# Designing a minibinder for muconolactone delta-isomerase

The target is muconolactone delta-isomerase, or possibly one domain of it.

Target sequence: MALFHVRMDVAIPRDLDPKVRDETIAKEKAYSQELQRSGKWPEIWRIVGQYSNISIFDVESADELHEILWNLPLFPYMNIEIMPLTKHGSDVK

The site combines a helical face with neighboring loops and a short stretch of strand. The binder is an 84-residue miniprotein.

Starting binder: SAAERERIFQKIANALRYDLRKRLRERGEDPDISDEAFARVAERFRAYMREKYGGQYPALSKEEKKELLDKFEAIHAEVKRELQ

Structure prediction before any mutation:
Amino acid sequence: MALFHVRMDVAIPRDLDPKVRDETIAKEKAYSQELQRSGKWPEIWRIVGQYSNISIFDVESADELHEILWNLPLFPYMNIEIMPLTKHGSDVK
Amino acid sequence: SAAERERIFQKIANALRYDLRKRLRERGEDPDISDEAFARVAERFRAYMREKYGGQYPALSKEEKKELLDKFEAIHAEVKRELQ
């Protein structure tokens, strides 16, 4: 079990076929919702004013995180920053 | 733009480098891909991707990603032999 903070900044090419873009965005949403329901993606937050998010992943390993991110339909159009996390000694939970 | 296409290429190539290292490790082979080896692989893979996609990079299916990994690995095997 490992926690990761992940920032994703999305820039879809303007010349991508609009039908393909819309289908890819729909697939992205469905994929992320499946992972959220599974507990592997417990938090996703909009960075205000940007096509970007801050997310927390709760996965078995860095290899699992890589597989999840690589399988995002929008992965090629993303800048992704990853920070591994662990429980803070001051946490009351 | 050319800068945008290069950025997308680098994202794909780096993900494939990660997957290739994992594939090698799982087979009990040396997973290290030196910077020199990666540079040579990336150069050839860039040419392959440009030929295959015409300088445009659509969203890739899972099947396409596997095909790209297989090609990336084949190029790496050629480069590794040349560096011996």
């Amino acid at each position: 079990m490992a926690l990761f903070h992940v920032r994703m900044d999305v820039a879809i090419p303007r010349d991508l076929d609009p039908k393909v873009r819309d289908e890819t965005i729909a697939k992205e949403k469905a994929y992320s919702q499946e992972l959220q329901r599974s507990g592997k993606w417990p938090e996703i937050w909009r960075i205000v004013g940007q096509y970007s998010n801050i997310s927390i992943f709760d996965v078995e390993s860095a290899d699992e995180l890589h597989e999840i991110l690589w399988n995002l339909p929008l992965f090629p159009y993303m800048n992704i920053e990853i920070m591994p996390l662990t429980k803070h000694g001051s946490d009351v939970k | 733009s050319a800068a945008e296409r290069e950025r997308i290429f680098q994202k794909i190539a780096n993900a494939l480098r990660y997957d290739l290292r994992k594939r090698l490790r799982e087979r009990g082979e040396d997973p290290d891909i030196s910077d020199e080896a990666f540079a040579r692989v990336a150069e050839r893979f860039r040419a392959y991707m440009r030929e295959k996609y015409g300088g445009q990079y659509p969203a890739l299916s899972k099947e396409e990603k596997k095909e790209l990994l297989d090609k990336f690995e084949a190029i790496h095997a050629e480069v590794k032999r040349e560096l011996q």

Every structure and binding effect described here is predicted by computation rather than measured. All mutations are in the binder. Each trial is compared with the baseline, the best design so far, and its mutations are carried forward only where stated.

## Around target Pro76 and Tyr77

Trial 1. Binder Pro58, in a loop, grazes target Tyr77. With Pro58Arg, is binding tightened or loosened?

Prediction: Loosened, by the look of it. Arginine only brushes target Val20, Pro76 and Tyr77, while binder Ile12 loses target Pro76. Proline's rigidity may help organize this region.

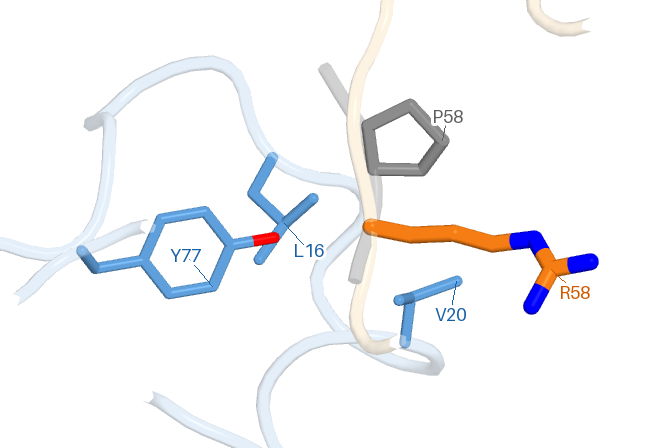
Pro58Arg near target Leu16, Val20 and Tyr77, with the old side chain gray, the new one orange and target residues blue. Dashes in these pictures mark polar contacts in a single prediction; the text counts only contacts that most of the models share.

Trial 2. Binder Ile8, in helix 1, rests against target Pro13, Pro76 and Tyr77. What happens to binding in the Ile8Ala variant?

Prediction: It likely goes up greatly. Alanine keeps target Pro76 and Tyr77. Binder Gln56 gains target Asp15 and Leu16, and binder Tyr57 gains target Pro76. Removing bulk may let the binder's loop settle closer. Ile8Ala joins the baseline.

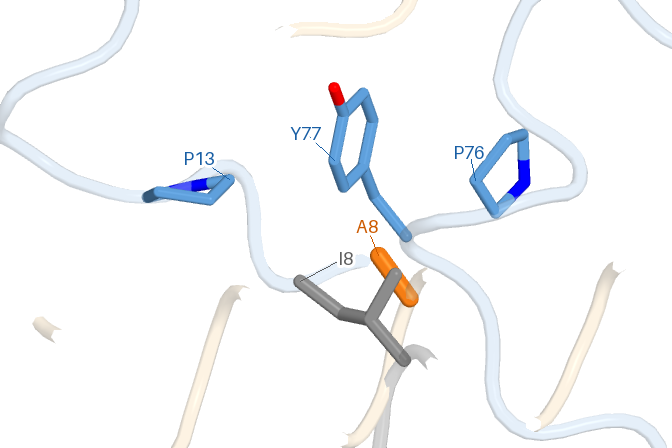
Ile8Ala beside target Pro13, Pro76 and Tyr77.

Trial 3. Binder Ile12, in helix 1, contacts target Trp70 and Pro76; binder loop residue Ala59 meets target Pro73. Do Ile12Met and Ala59Arg give better affinity than the baseline has?

Prediction: No, far poorer affinity. The binder docks differently, and neither new residue holds a contact. Either longer side chain could disrupt the fit.

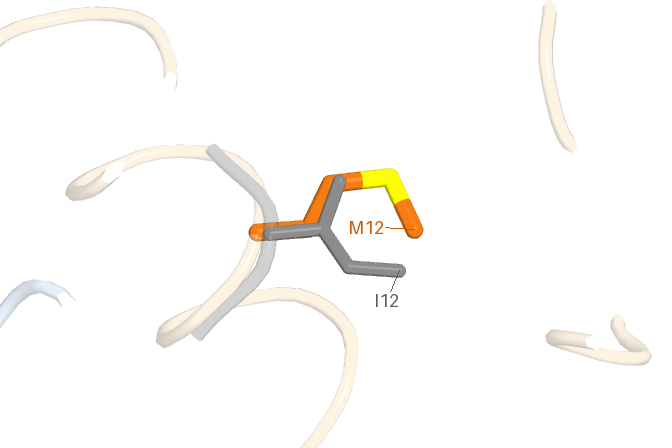
Ile12Met, with the old binder laid onto the new pose and no target residue close enough to draw.

## The helical face around target His66 and Trp70

Trial 4. Binder Ala15, in helix 1, nestles against target Trp70 and Phe75. Is the Ala15Tyr variant likely to gain or lose affinity?

Prediction: Likely to lose a great deal. Tyrosine adds target His66, but hydrogen bonds from binder Asp19 to target Trp70 and binder Lys65 to target Asn71 disappear. The ring probably crowds this spot.

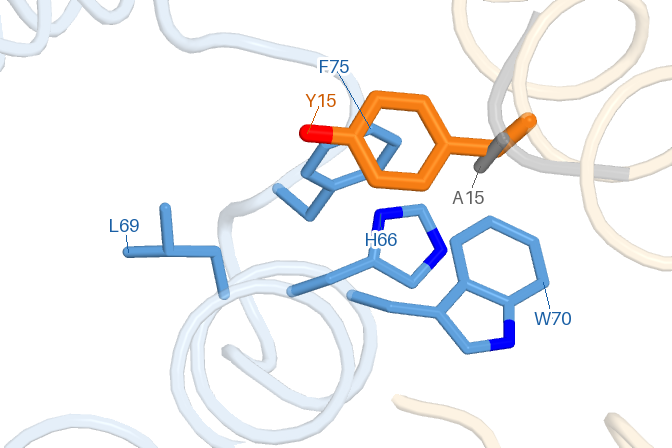
Ala15Tyr among target His66, Leu69, Trp70 and Phe75.

Trial 5. Binder Tyr18, in helix 1, hydrogen-bonds to target Asp63 and leans on target His66. With Tyr18Met, is binding tightened or loosened?

Prediction: Much loosened, it appears. Methionine only skims target His66, and binder Lys22 loses target Asp63. Tyrosine's hydroxyl and flat ring seem to suit this polar patch.

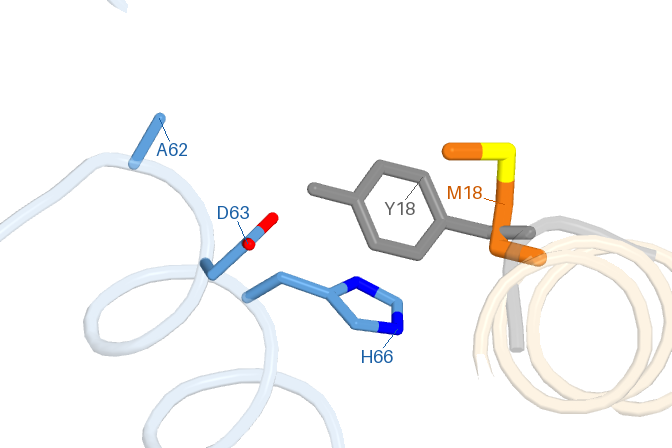
Tyr18Met near target Ala62, Asp63 and His66.

Trial 6. Binder loop residue Leu60 grazes target Trp70; binder Lys62, in helix 3, has no stable contact. What happens to binding with Leu60Val and Lys62Ile?

Prediction: It likely drops sharply. Valine loses the contact, isoleucine brushes target Asn71, and binder Gln56 loses its bond to the target Asp15 backbone. Either mutation might disturb the loop.

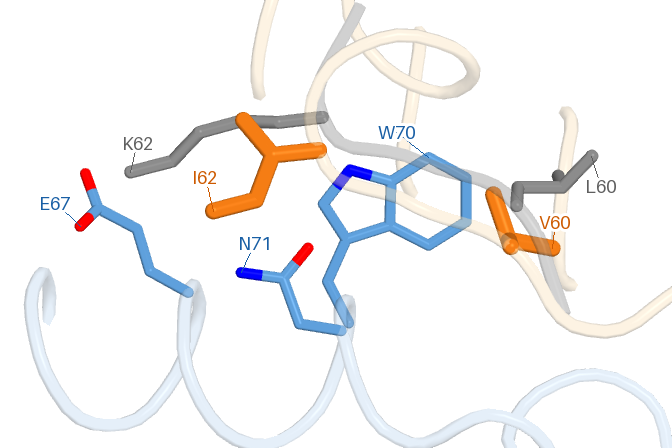
Leu60Val and Lys62Ile near target Glu67, Trp70 and Asn71.

Trial 7. Binder Leu60 again starts in light contact with target Trp70. Does Leu60Ala alone give better affinity than the baseline has?

Prediction: No, much poorer affinity. No reliable binding arrangement emerges. So faint a contact hardly explains this; leucine may instead support the binder's own fold.

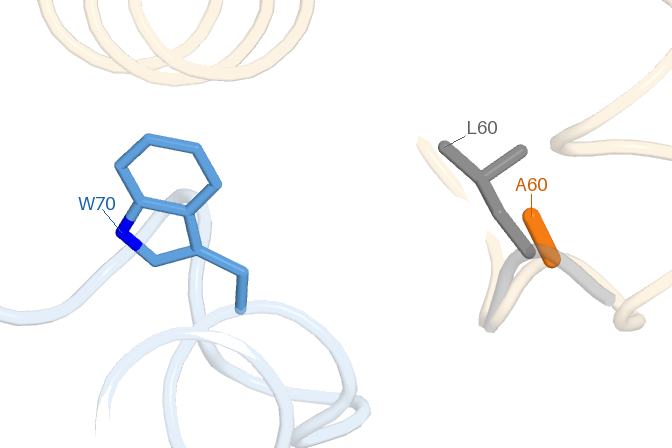
Leu60Ala beside target Trp70.

Trial 8. Binder Lys65, in helix 3, lies against target Trp70 and hydrogen-bonds to its backbone and to target Asn71. Is Lys65Glu likely to gain or lose affinity?

Prediction: Likely to lose heavily. The binder's placement becomes uncertain, plausibly because glutamate is shorter, oppositely charged and unable to donate lysine's hydrogen bonds.

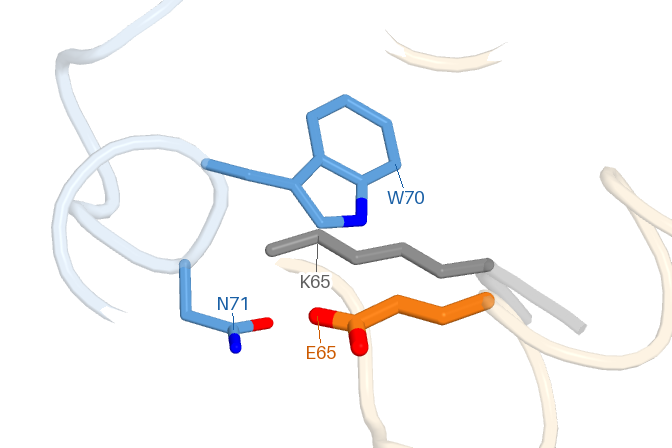
Lys65Glu beside target Trp70 and Asn71.

## Along the binder's first helix

Trial 9. The backbone of binder Ser1 hydrogen-bonds to target Asp15, while binder Lys62 has no lasting partner. With Ser1Lys and Lys62Asn, is binding tightened or loosened?

Prediction: Seemingly neither. The new lysine disengages, asparagine skims target Asn71, and binder Tyr57 loses its packing against target Tyr77. An added bond from binder Gln56 to target Asp15 may compensate.

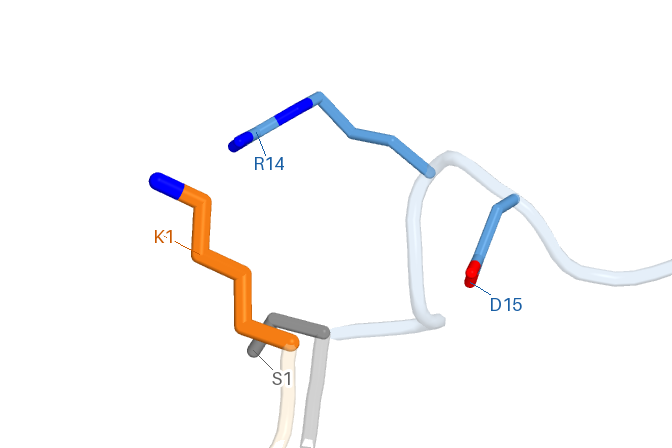
Ser1Lys near target Arg14 and Asp15.

Trial 10. Binder Ala15 meets target Trp70 and Phe75; binder loop residue Gln56 bonds to the target Asp15 backbone and touches target Leu16. What happens to binding with Ala15Lys and Gln56Arg?

Prediction: It likely falls steeply. Lysine adds a bond to target Asn71, but arginine only grazes target Val20. The binder shifts: its Ile12 and Leu16 leave target Trp70, and its Tyr18 trades target Asp63 for Glu67. Either larger residue might force that movement.

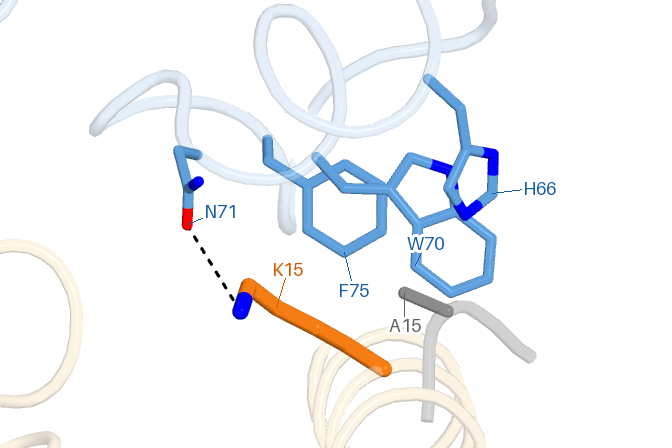
Ala15Lys among target His66, Trp70, Asn71 and Phe75.

Trial 11. Binder Asp19 hydrogen-bonds to target His66 and Trp70. Does Asp19Lys improve on the baseline's affinity?

Prediction: No, far poorer affinity. Lysine touches target Trp70 and forms a salt bridge with target Glu67, but both original bonds vanish, as does binder Lys65's bond to target Asn71. The two rings apparently prefer a short hydrogen-bond acceptor.

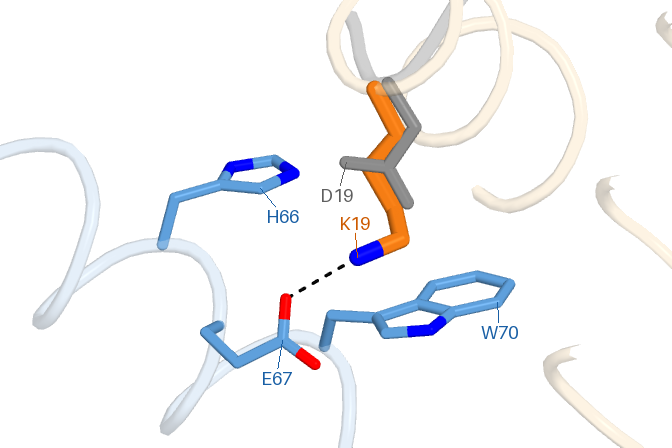
Asp19Lys near target His66, Glu67 and Trp70.

Trial 12. Binder Asp19 starts with the same bonds to target His66 and Trp70. Is Asp19Pro likely to gain or lose affinity?

Prediction: Likely to lose affinity. Proline merely brushes target His66, and binder Ile12 moves from target Trp70 to Phe75. Proline cannot replace the bonds and may bend the helix, though a new backbone bond from binder Ala15 to target His66 perhaps limits the damage.

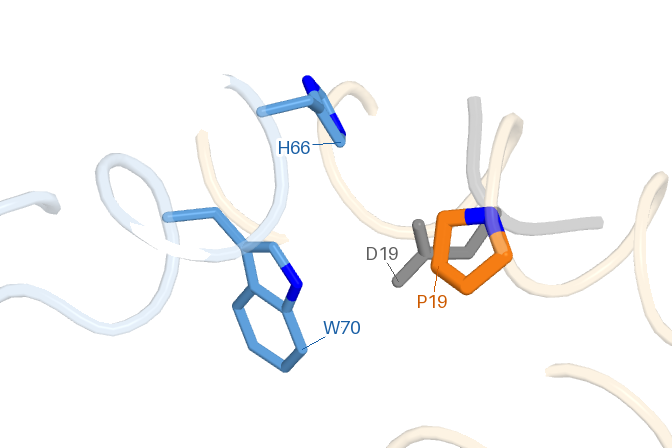
Asp19Pro beside target His66 and Trp70.

Trial 13. Binder Lys11 contacts target Phe75 and Pro76 and bonds to the target Met78 backbone; binder Leu68, in helix 3, has no persistent target contact. With Lys11Asn and Leu68Met, is binding tightened or loosened?

Prediction: Tightened, by the look of it. Asparagine keeps those contacts and adds a bond to the target Pro76 backbone, while binder Gln56 gains another to target Asp15. The short amide may suit exposed backbone, but methionine, still without a target partner, could help indirectly. Both mutations join the baseline.

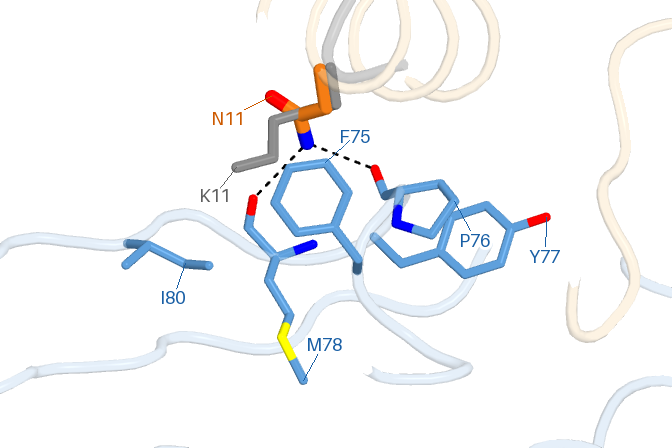
Lys11Asn near target Phe75, Pro76, Tyr77, Met78 and Ile80.

## Across the site, from target Asp15 to Trp70

Trial 14. Binder Ile12 touches target Trp70 and Pro76; binder Gln56 bonds to target Asp15 and meets target Leu16. What happens to binding with Ile12Trp and Gln56Met?

Prediction: It likely goes far down. Tryptophan adds target Phe75, and methionine lies against target Pro13 and Leu16. However, binder position 56 loses its hydrogen bonds, and binder Asp19 loses its bond to target Trp70. Extra nonpolar contact seems a poor substitute.

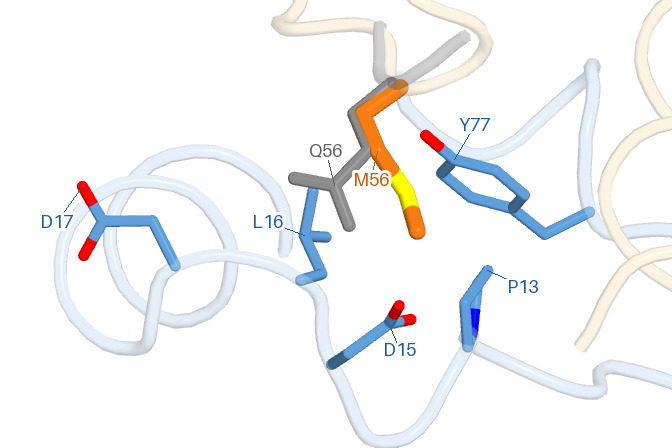
Gln56Met near target Pro13, Asp15, Leu16, Asp17 and Tyr77.

Trial 15. Binder Arg7, in helix 1, rests on target Asn79; binder Lys65 bonds to target Trp70 and Asn71. Do Arg7Asp and Lys65Tyr give better affinity than the baseline has?

Prediction: No, much poorer affinity. The complex cannot be modelled with confidence. Losing lysine's bonds is a plausible cause, but the charge reversal at position 7 may contribute.

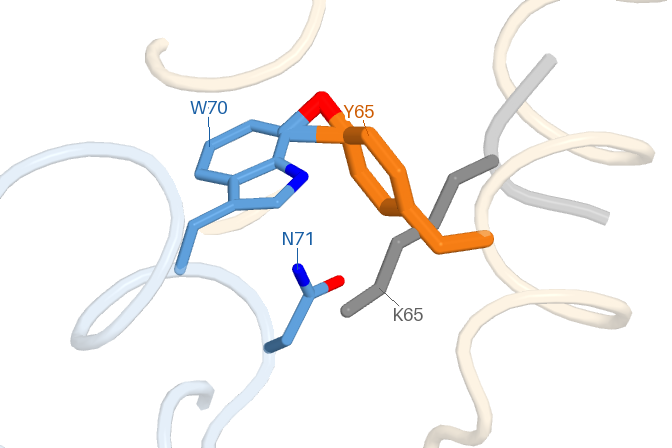
Lys65Tyr beside target Trp70 and Asn71.

Trial 16. Binder Ala8 sits against target Pro76 and Tyr77. Is Ala8Val likely to gain or lose affinity?

Prediction: Likely neither; affinity probably holds. Valine keeps both partners. Binder Tyr57 gains target Pro13 and Asp15, while binder Ile12, Leu16 and Gln56 give up contacts. There seems to be room for valine, though less for isoleucine. Alanine stays.

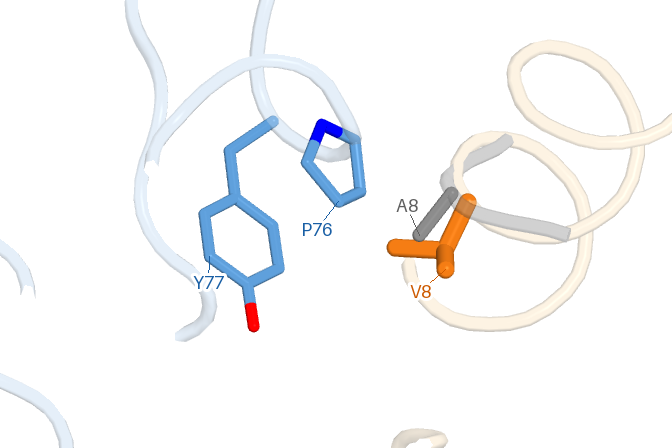
Ala8Val beside target Pro76 and Tyr77.

Trial 17. Binder Asn11 bonds to the backbone of target Pro76 and Met78; binder Gln56 engages target Asp15 and Leu16. With Asn11Lys and Gln56Arg, is binding tightened or loosened?

Prediction: Greatly loosened, it seems. Lysine retains target Phe75 and Met78 but loses Pro76, and arginine finds no lasting partner. The lost amide hydrogen bonds probably matter, though the two effects cannot be separated.

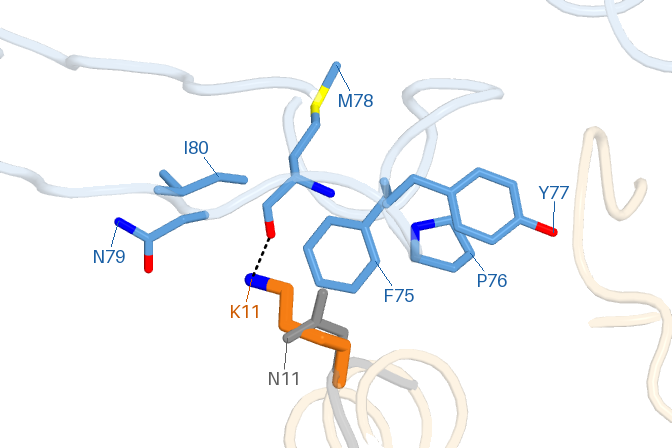
Asn11Lys alongside target residues Phe75 through Ile80.

Trial 18. Binder Gln56 holds target Asp15 and Leu16, and binder Lys65 holds target Trp70 and Asn71. What happens to binding with Gln56Leu and Lys65Tyr?

Prediction: It likely plummets. No dependable docking remains from which to read contacts. Disrupting hydrogen bonds in two separate regions may be responsible.

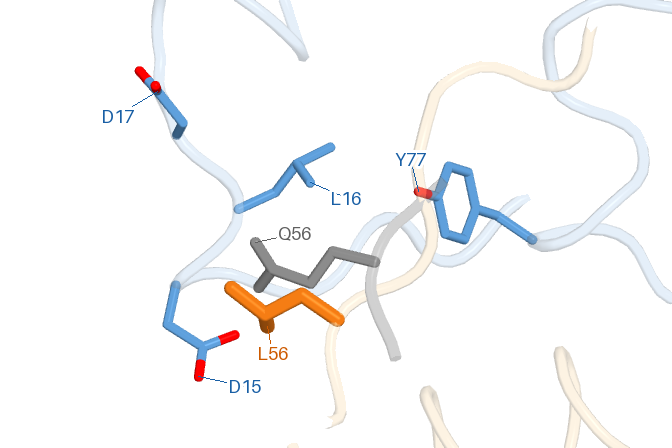
Gln56Leu near target Asp15, Leu16, Asp17 and Tyr77.

Trial 19. Binder Ser1 grazes target Asp15; binder Asn11 engages target Phe75, Pro76 and Met78. Do Ser1Asp and Asn11Leu improve on the baseline's affinity?

Prediction: No, poorer affinity. Aspartate makes no stable contact, leucine keeps only target Pro76, and binder Glu4 loses target Pro13. Leucine's side chain cannot hydrogen-bond, which may explain the decline, although aspartate might also repel target Asp15.

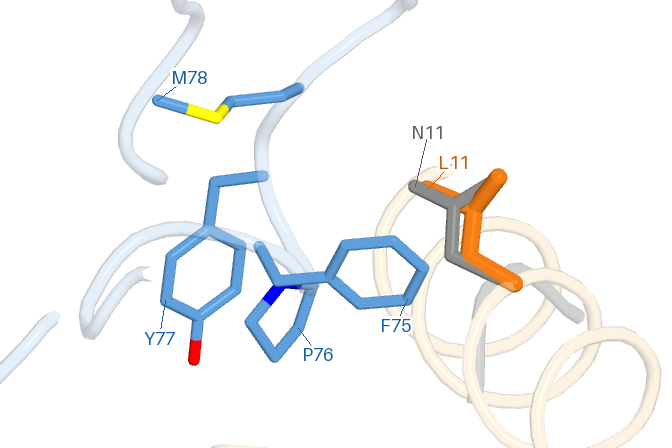
Asn11Leu near target Phe75, Pro76, Tyr77 and Met78.

## The whole interface

The best design carries Ile8Ala, Lys11Asn and Leu68Met, and is predicted to bind far better than the starting binder.

Final binder: SAAERERAFQNIANALRYDLRKRLRERGEDPDISDEAFARVAERFRAYMREKYGGQYPALSKEEKKEMLDKFEAIHAEVKRELQ

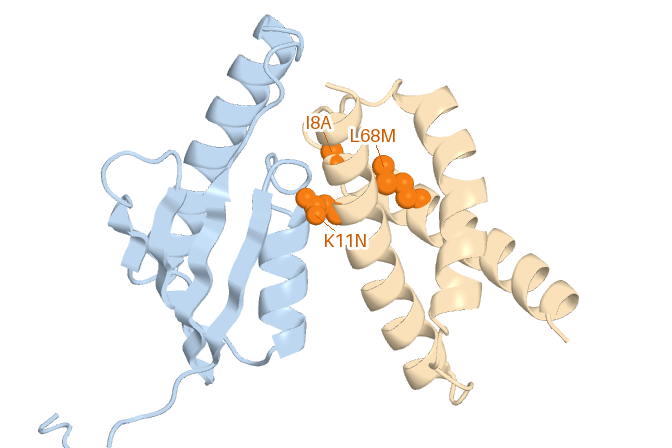
The final complex, with the target pale blue, the binder pale orange and side chains that differ from the start as orange spheres.

The predictions favor compact nonpolar side chains against target Trp70, Phe75, Pro76 and Tyr77: alanine or valine at binder position 8, alanine at 15, and probably isoleucine at 12, which is changed only in paired mutations.

Around that patch, they favor well-placed hydrogen bonds: binder Tyr18 to target Asp63, binder Asp19 to target His66 and Trp70, and binder Lys65 to target Asn71 and the Trp70 backbone. Paired mutations also point to amides at binder positions 11, facing the backbone of target Pro76 and Met78, and 56, facing target Asp15.

In the binder, the predictions argue against bulk at position 15, charge reversal at 19 or 65, and proline at 19. They favor keeping loop residues Pro58 and Leu60 despite their faint contacts, and they disfavor trading the existing hydrogen bonds for extra packing or a new salt bridge.